Side-chain replacements in a minibinder against bacterial SsrA-binding protein

The starting design is a 64-residue minibinder of four helices, modelled against bacterial SsrA-binding protein. Its second helix lies between a group of target loops and a long helix near the target's C-terminus, and its other helices touch the edges of this site. All structures and effects on binding described here come from prediction, and none has been measured in the laboratory.

Target sequence: MLKEYSYGRYKKVIANRKARYQYEVVKSFEAGIVLEGSEVKSIRDGMVSFVDSFAQIKRGEIFLYNLHIAPYPFDNNPGYNPRRERKLLLHKKEIEKLTGTLAQKGLTLIPLRIYFKKDRAKVEIGLAKGKRLYDKRRKLREKAVEQEVKRTLKHKLR

Starting binder sequence: SEEEELEEFFKKHPAYKEFFILSILDGGMEEGFKNLLRYVEAISGSENAVRALKRIYEEIKENQ

The binder's Y16, E18, F19 and L22 face the target loops that carry M47 to V51 and H68 to P73. Its F20, I21, I24 and L25 face the long target helix around E142, V145 and V149. Each round makes one replacement in the current lead, initially the starting design, and is judged against it.

The first round, E2->W in the binder's first helix, is predicted to be harmless. The glutamate hydrogen-bonds to the backbone of target R158, whereas tryptophan gives up those bonds and lies against target L153 and L157. Nonpolar contact may offset what is lost, but with no net gain the replacement is not kept.

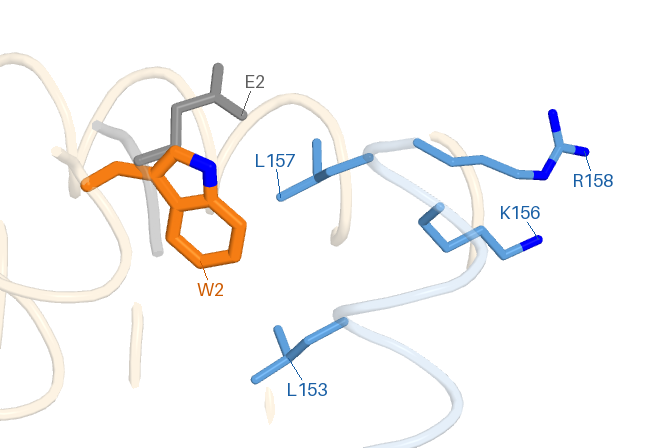
The E2->W replacement near target L153, K156, L157 and R158, with the old side chain in gray, the new one in orange and target residues in blue. In every panel, a dashed line is a polar contact in that particular model; a bond that most other predictions lack is treated as absent in the text.

Next door, E3->P leaves the modelled interface about as good as before. Proline touches target L157 as the glutamate does, and the first turn of a helix usually accommodates its ring. Binder E2 again loses hold of target R158, which suggests that this attachment is dispensable.

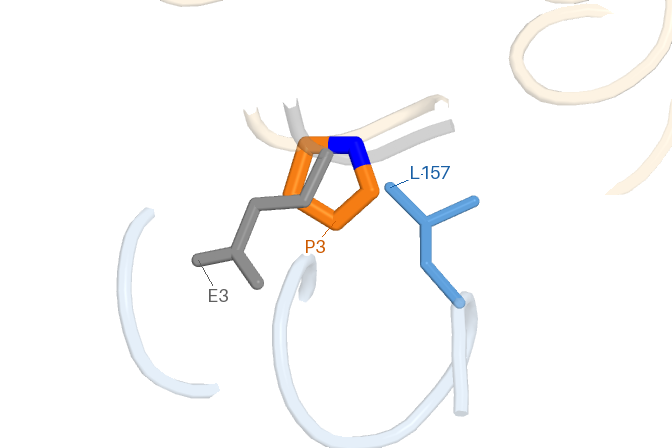
The E3->P replacement beside target L157.

In the second helix, A15->S brings neither a predicted gain nor a loss. Alanine touches target P71 and P82, while serine keeps only P71. Proline side chains offer a hydroxyl no hydrogen-bonding partner, and either small residue seems to fit.

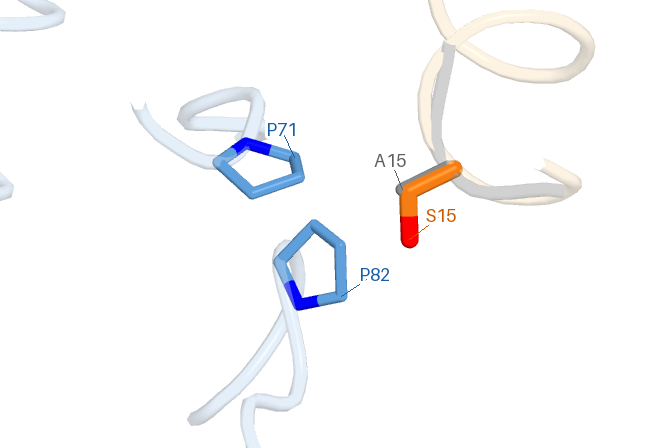
The A15->S replacement with target P71 and P82.

E59->D, in the fourth helix, is also predicted to be harmless. Both acids form a salt bridge with target K156, whose flexible side chain can presumably adjust to a shorter partner.

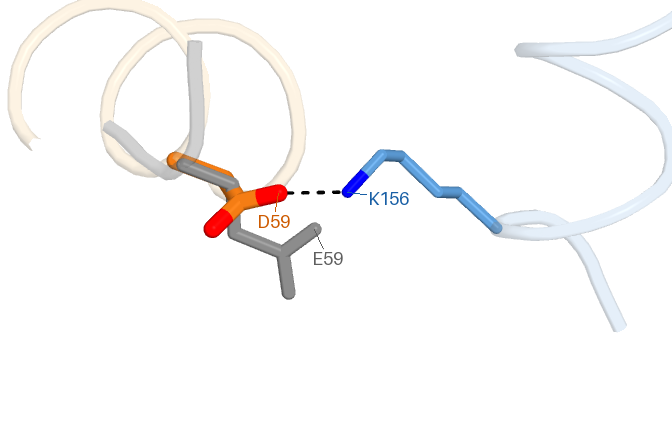
The E59->D replacement opposite target K156.

With E18->Q, the modelled interface holds steady. The glutamate rests against target H68, hydrogen-bonds to it and forms a salt bridge with target R83. Glutamine loses the bridge but preserves both interactions with H68, so the charge appears optional. The starting design remains the current lead.

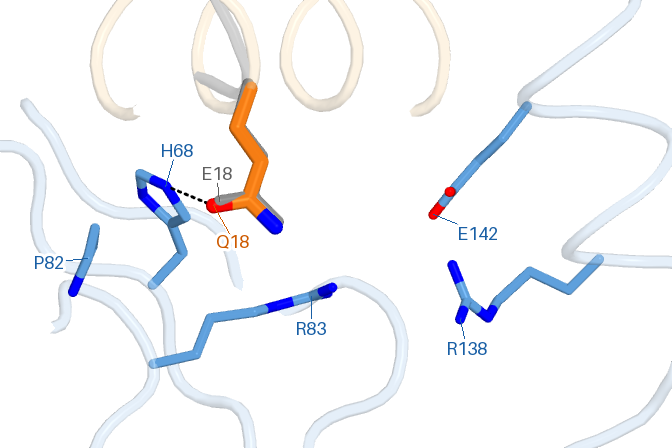
The E18->Q replacement near target H68 and R83.

The sixth round, D26->E at the end of the second helix, yields a predicted gain. Aspartate forms a salt bridge with target R17. Glutamate, one methylene longer, instead hydrogen-bonds to target S49 and the backbone of F50, and lies against S49 and V51. Its extra reach probably lets it anchor in this loop, outweighing the loss of both the bridge and a backbone hydrogen bond from binder L25 to target K18. The design with E26 becomes the current lead.

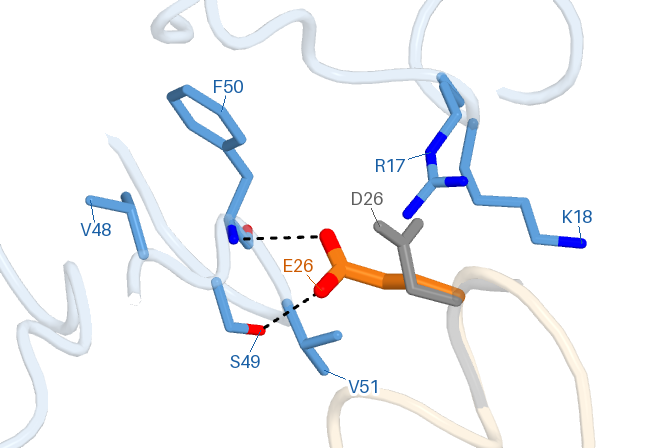
The D26->E replacement among target R17, S49, F50 and V51.

E18->T is predicted to be harmful. Threonine only grazes target H68, and both the hydrogen bond to it and the salt bridge with target R83 disappear. Since glutamine is tolerated without that bridge, the likelier cause is that threonine is too short to engage the histidine. E18 stays.

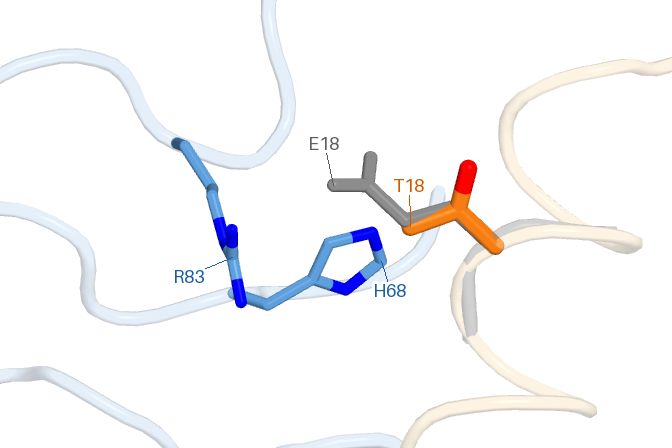
The E18->T replacement with target H68 and R83.

One helical turn along, the modelled interface deteriorates with L22->I. Leucine sits against target S49, V51 and H68, but isoleucine misses V51, and binder Y16 also slips away from target A70. These isomers are similarly hydrophobic, so shape is the probable explanation: isoleucine branches closer to the backbone and may fill the space less well. Leucine is retained.

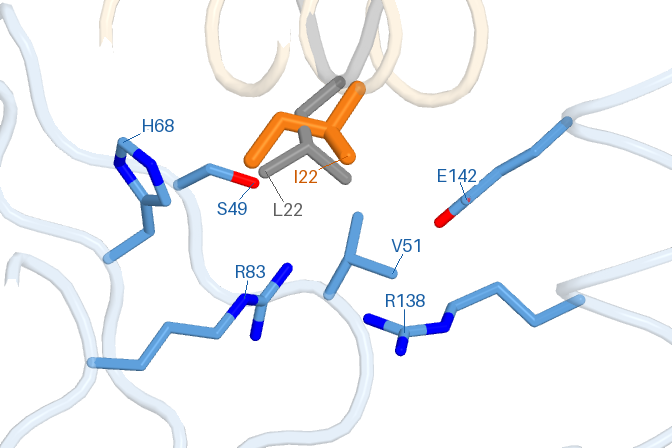
The L22->I replacement among target S49, V51 and H68.

L25->V makes no appreciable difference to the prediction. Leucine contacts R141, E142 and V145 on the long target helix, and the smaller valine keeps the latter two. Contact with R141 apparently adds little, and the current lead is unchanged.

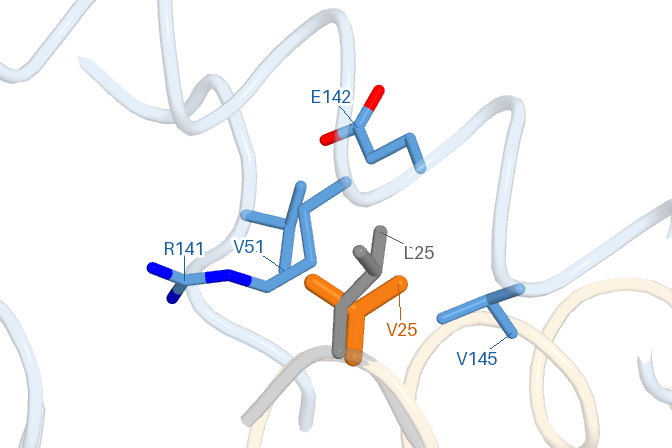
The L25->V replacement facing target R141, E142 and V145.

The tenth round, Y16->F, is predicted to be harmless. Tyrosine lies against target A70 and P71 and hydrogen-bonds to the P71 backbone. Phenylalanine lacks the hydroxyl and only brushes these residues and target M47. However, binder Y39 takes up a hydrogen bond to P71, and binder K17 gains a salt bridge with target E146, which may compensate. Y16 remains in place.

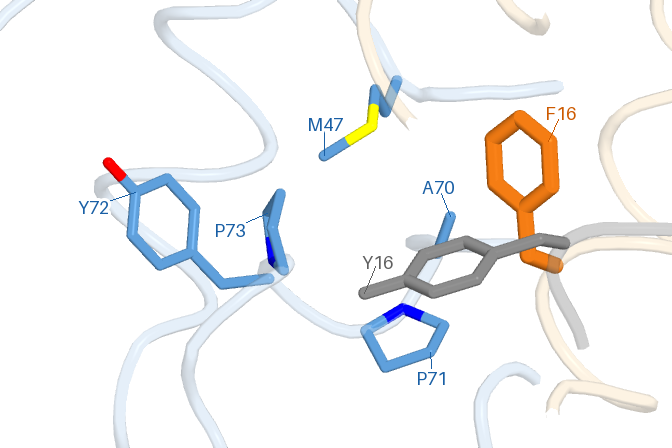
The Y16->F replacement beside target M47, A70 and P71.

A predicted loss follows from L25->N. Of the leucine's three target partners, asparagine keeps only V145, and a restored backbone hydrogen bond to target K18 does not make up the difference. Valine is tolerated here, so smaller size is unlikely to be the cause. More plausibly, the short polar amide offers too little nonpolar surface to the target helix. The replacement is dropped.

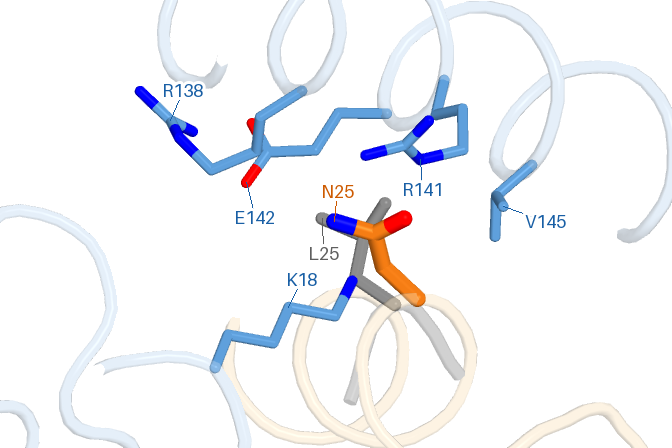
The L25->N replacement near target K18, R141, E142 and V145.

With Y16->D, the modelled interface deteriorates sharply, and this replacement is also discarded. Aspartate retains only a faint contact with target P71, losing A70 and the hydrogen bond, while binder E2 releases target R158. Because phenylalanine is tolerated, the damage probably comes from exchanging an aromatic ring for a small charged group that is costly to strip of water beside a largely nonpolar loop.

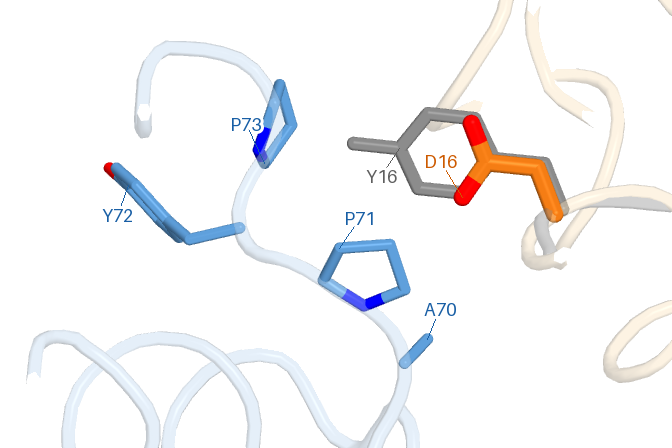
The Y16->D replacement with target A70 and P71.

At the binder's N-terminus, S1->R is predicted to be harmless. Serine and arginine both make only glancing contact with target R158. Binder E2 loses a backbone hydrogen bond to that residue, again without evident cost.

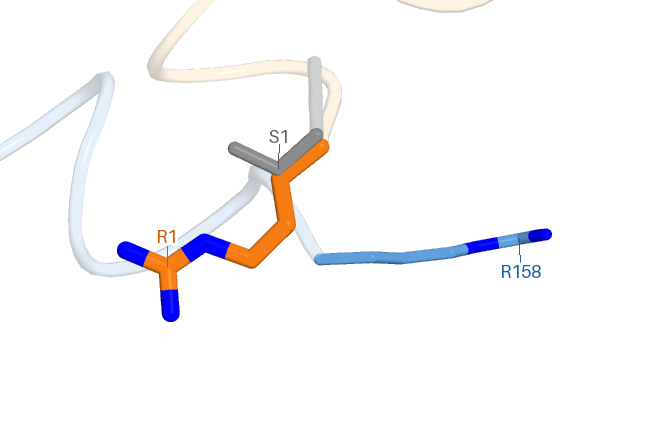
The S1->R replacement near target R158.

F33->M, in the third helix, leaves the prediction essentially level. Methionine touches target L153 more lightly than phenylalanine does, while binder K17 gains a salt bridge with target E146 and binder M29 moves from target T152 to V149. These adjustments may balance the lighter contact. The current lead still differs from the start only by E26.

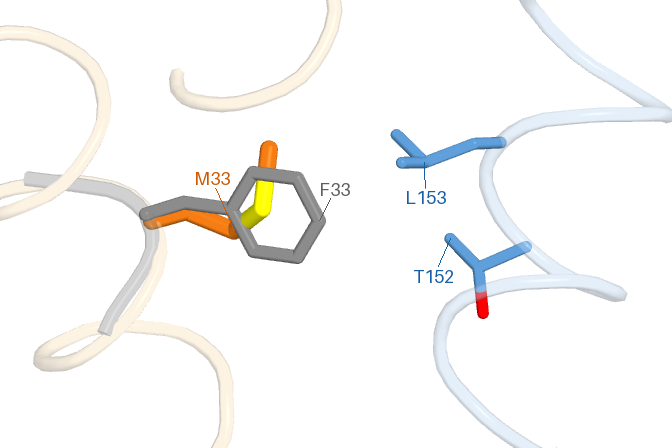
The F33->M replacement beside target T152 and L153.

In the fifteenth round, L25->K is predicted to be helpful. Lysine keeps the contacts with target E142 and V145 and gives up R141, and binder I24 gains contact with target V149. Valine keeps the same two partners without benefit, which points to charge as a possible difference. Lysine supplies the nonpolar stretch that asparagine lacks and brings a positive tip near target E142 and E146, although no salt bridge appears at this stage. K25 joins E26 in the current lead.

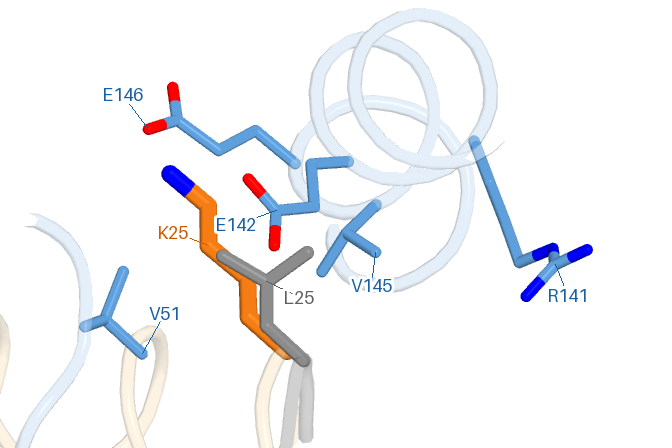
The L25->K replacement near target E142, V145 and E146.

The modelled interface improves with G32->T, in the third helix. Glycine has no consistent contact with the target, and threonine only skims target G46 and M47, but the binder shifts as a whole. Binder L6 and E7 now meet target L157, and binder K17 meets target L153, while binder E2 leaves L157 and R158. The threonine's own contacts hardly explain the gain, which may arise from the new seating. T32 is carried forward.

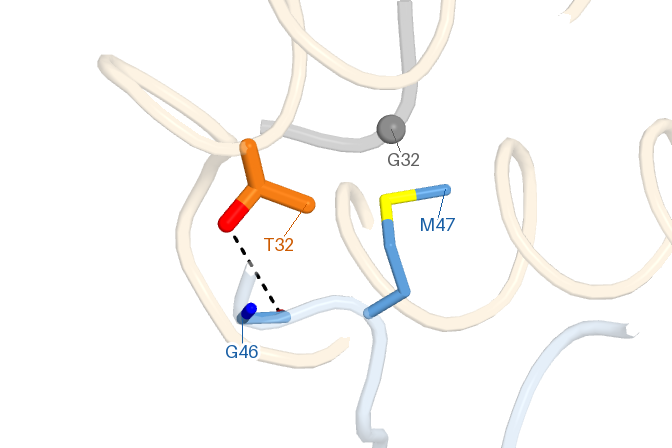
The G32->T replacement near target G46 and M47, with the old binder laid onto the new pose.

F10->M, in the first helix, produces no clear predicted change and is not adopted. In the shifted pose, phenylalanine rests against target L157. Methionine makes weaker contact, and binder I56 also loses that leucine. Several other binder residues surround L157, which may make any single contact expendable.

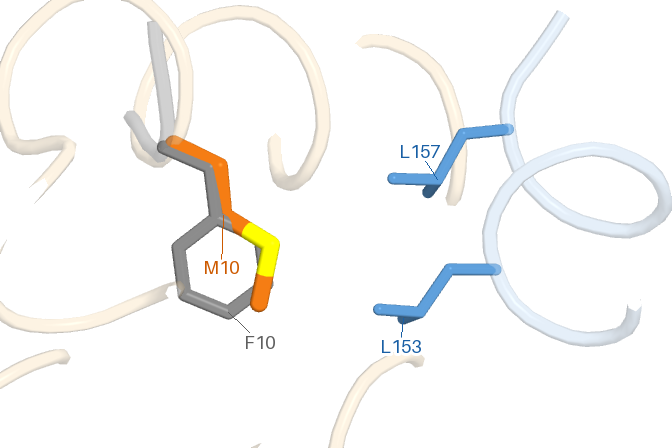
The F10->M replacement with target L153 and L157.

The best design overall combines D26->E, L25->K and G32->T. It is predicted to be far better than the starting design, and its interface is modelled with confidence. In this complex, binder K25 forms a salt bridge with target E146, I21 lies against target V149, K150 and L153, and the binder's N35, R38 and Y39 gather around target D45.

Final binder sequence: SEEEELEEFFKKHPAYKEFFILSIKEGGMEETFKNLLRYVEAISGSENAVRALKRIYEEIKENQ

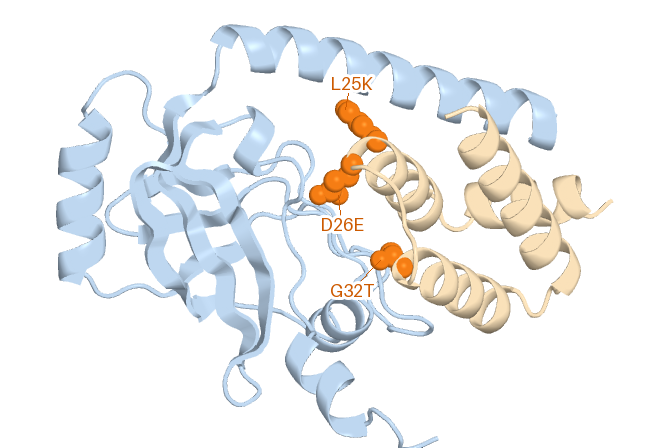
The whole final complex, with the target in pale blue, the binder in pale orange and the side chains that differ from the start as orange spheres.

For this target, the predictions favor a binder whose second helix carries the interface. They favor an aromatic ring at binder position 16 beside target A70 and P71, a long polar side chain at 18 that reaches target H68, and leucine at 22 against target S49, V51 and H68. Position 25 does best with lysine near the acidic residues of the long target helix, and position 26 with glutamate reaching target S49 and F50. Threonine is preferred to glycine at 32, probably for indirect reasons. Binder F19 and I21 make broad nonpolar contacts, though neither is tested by replacement, while positions 1, 2, 3, 10, 15, 33 and 59 each tolerate the one alternative tried. The predictions disfavor isoleucine at 22, short polar side chains at 18 and 25 and, most strongly, a small acid in place of the ring at 16.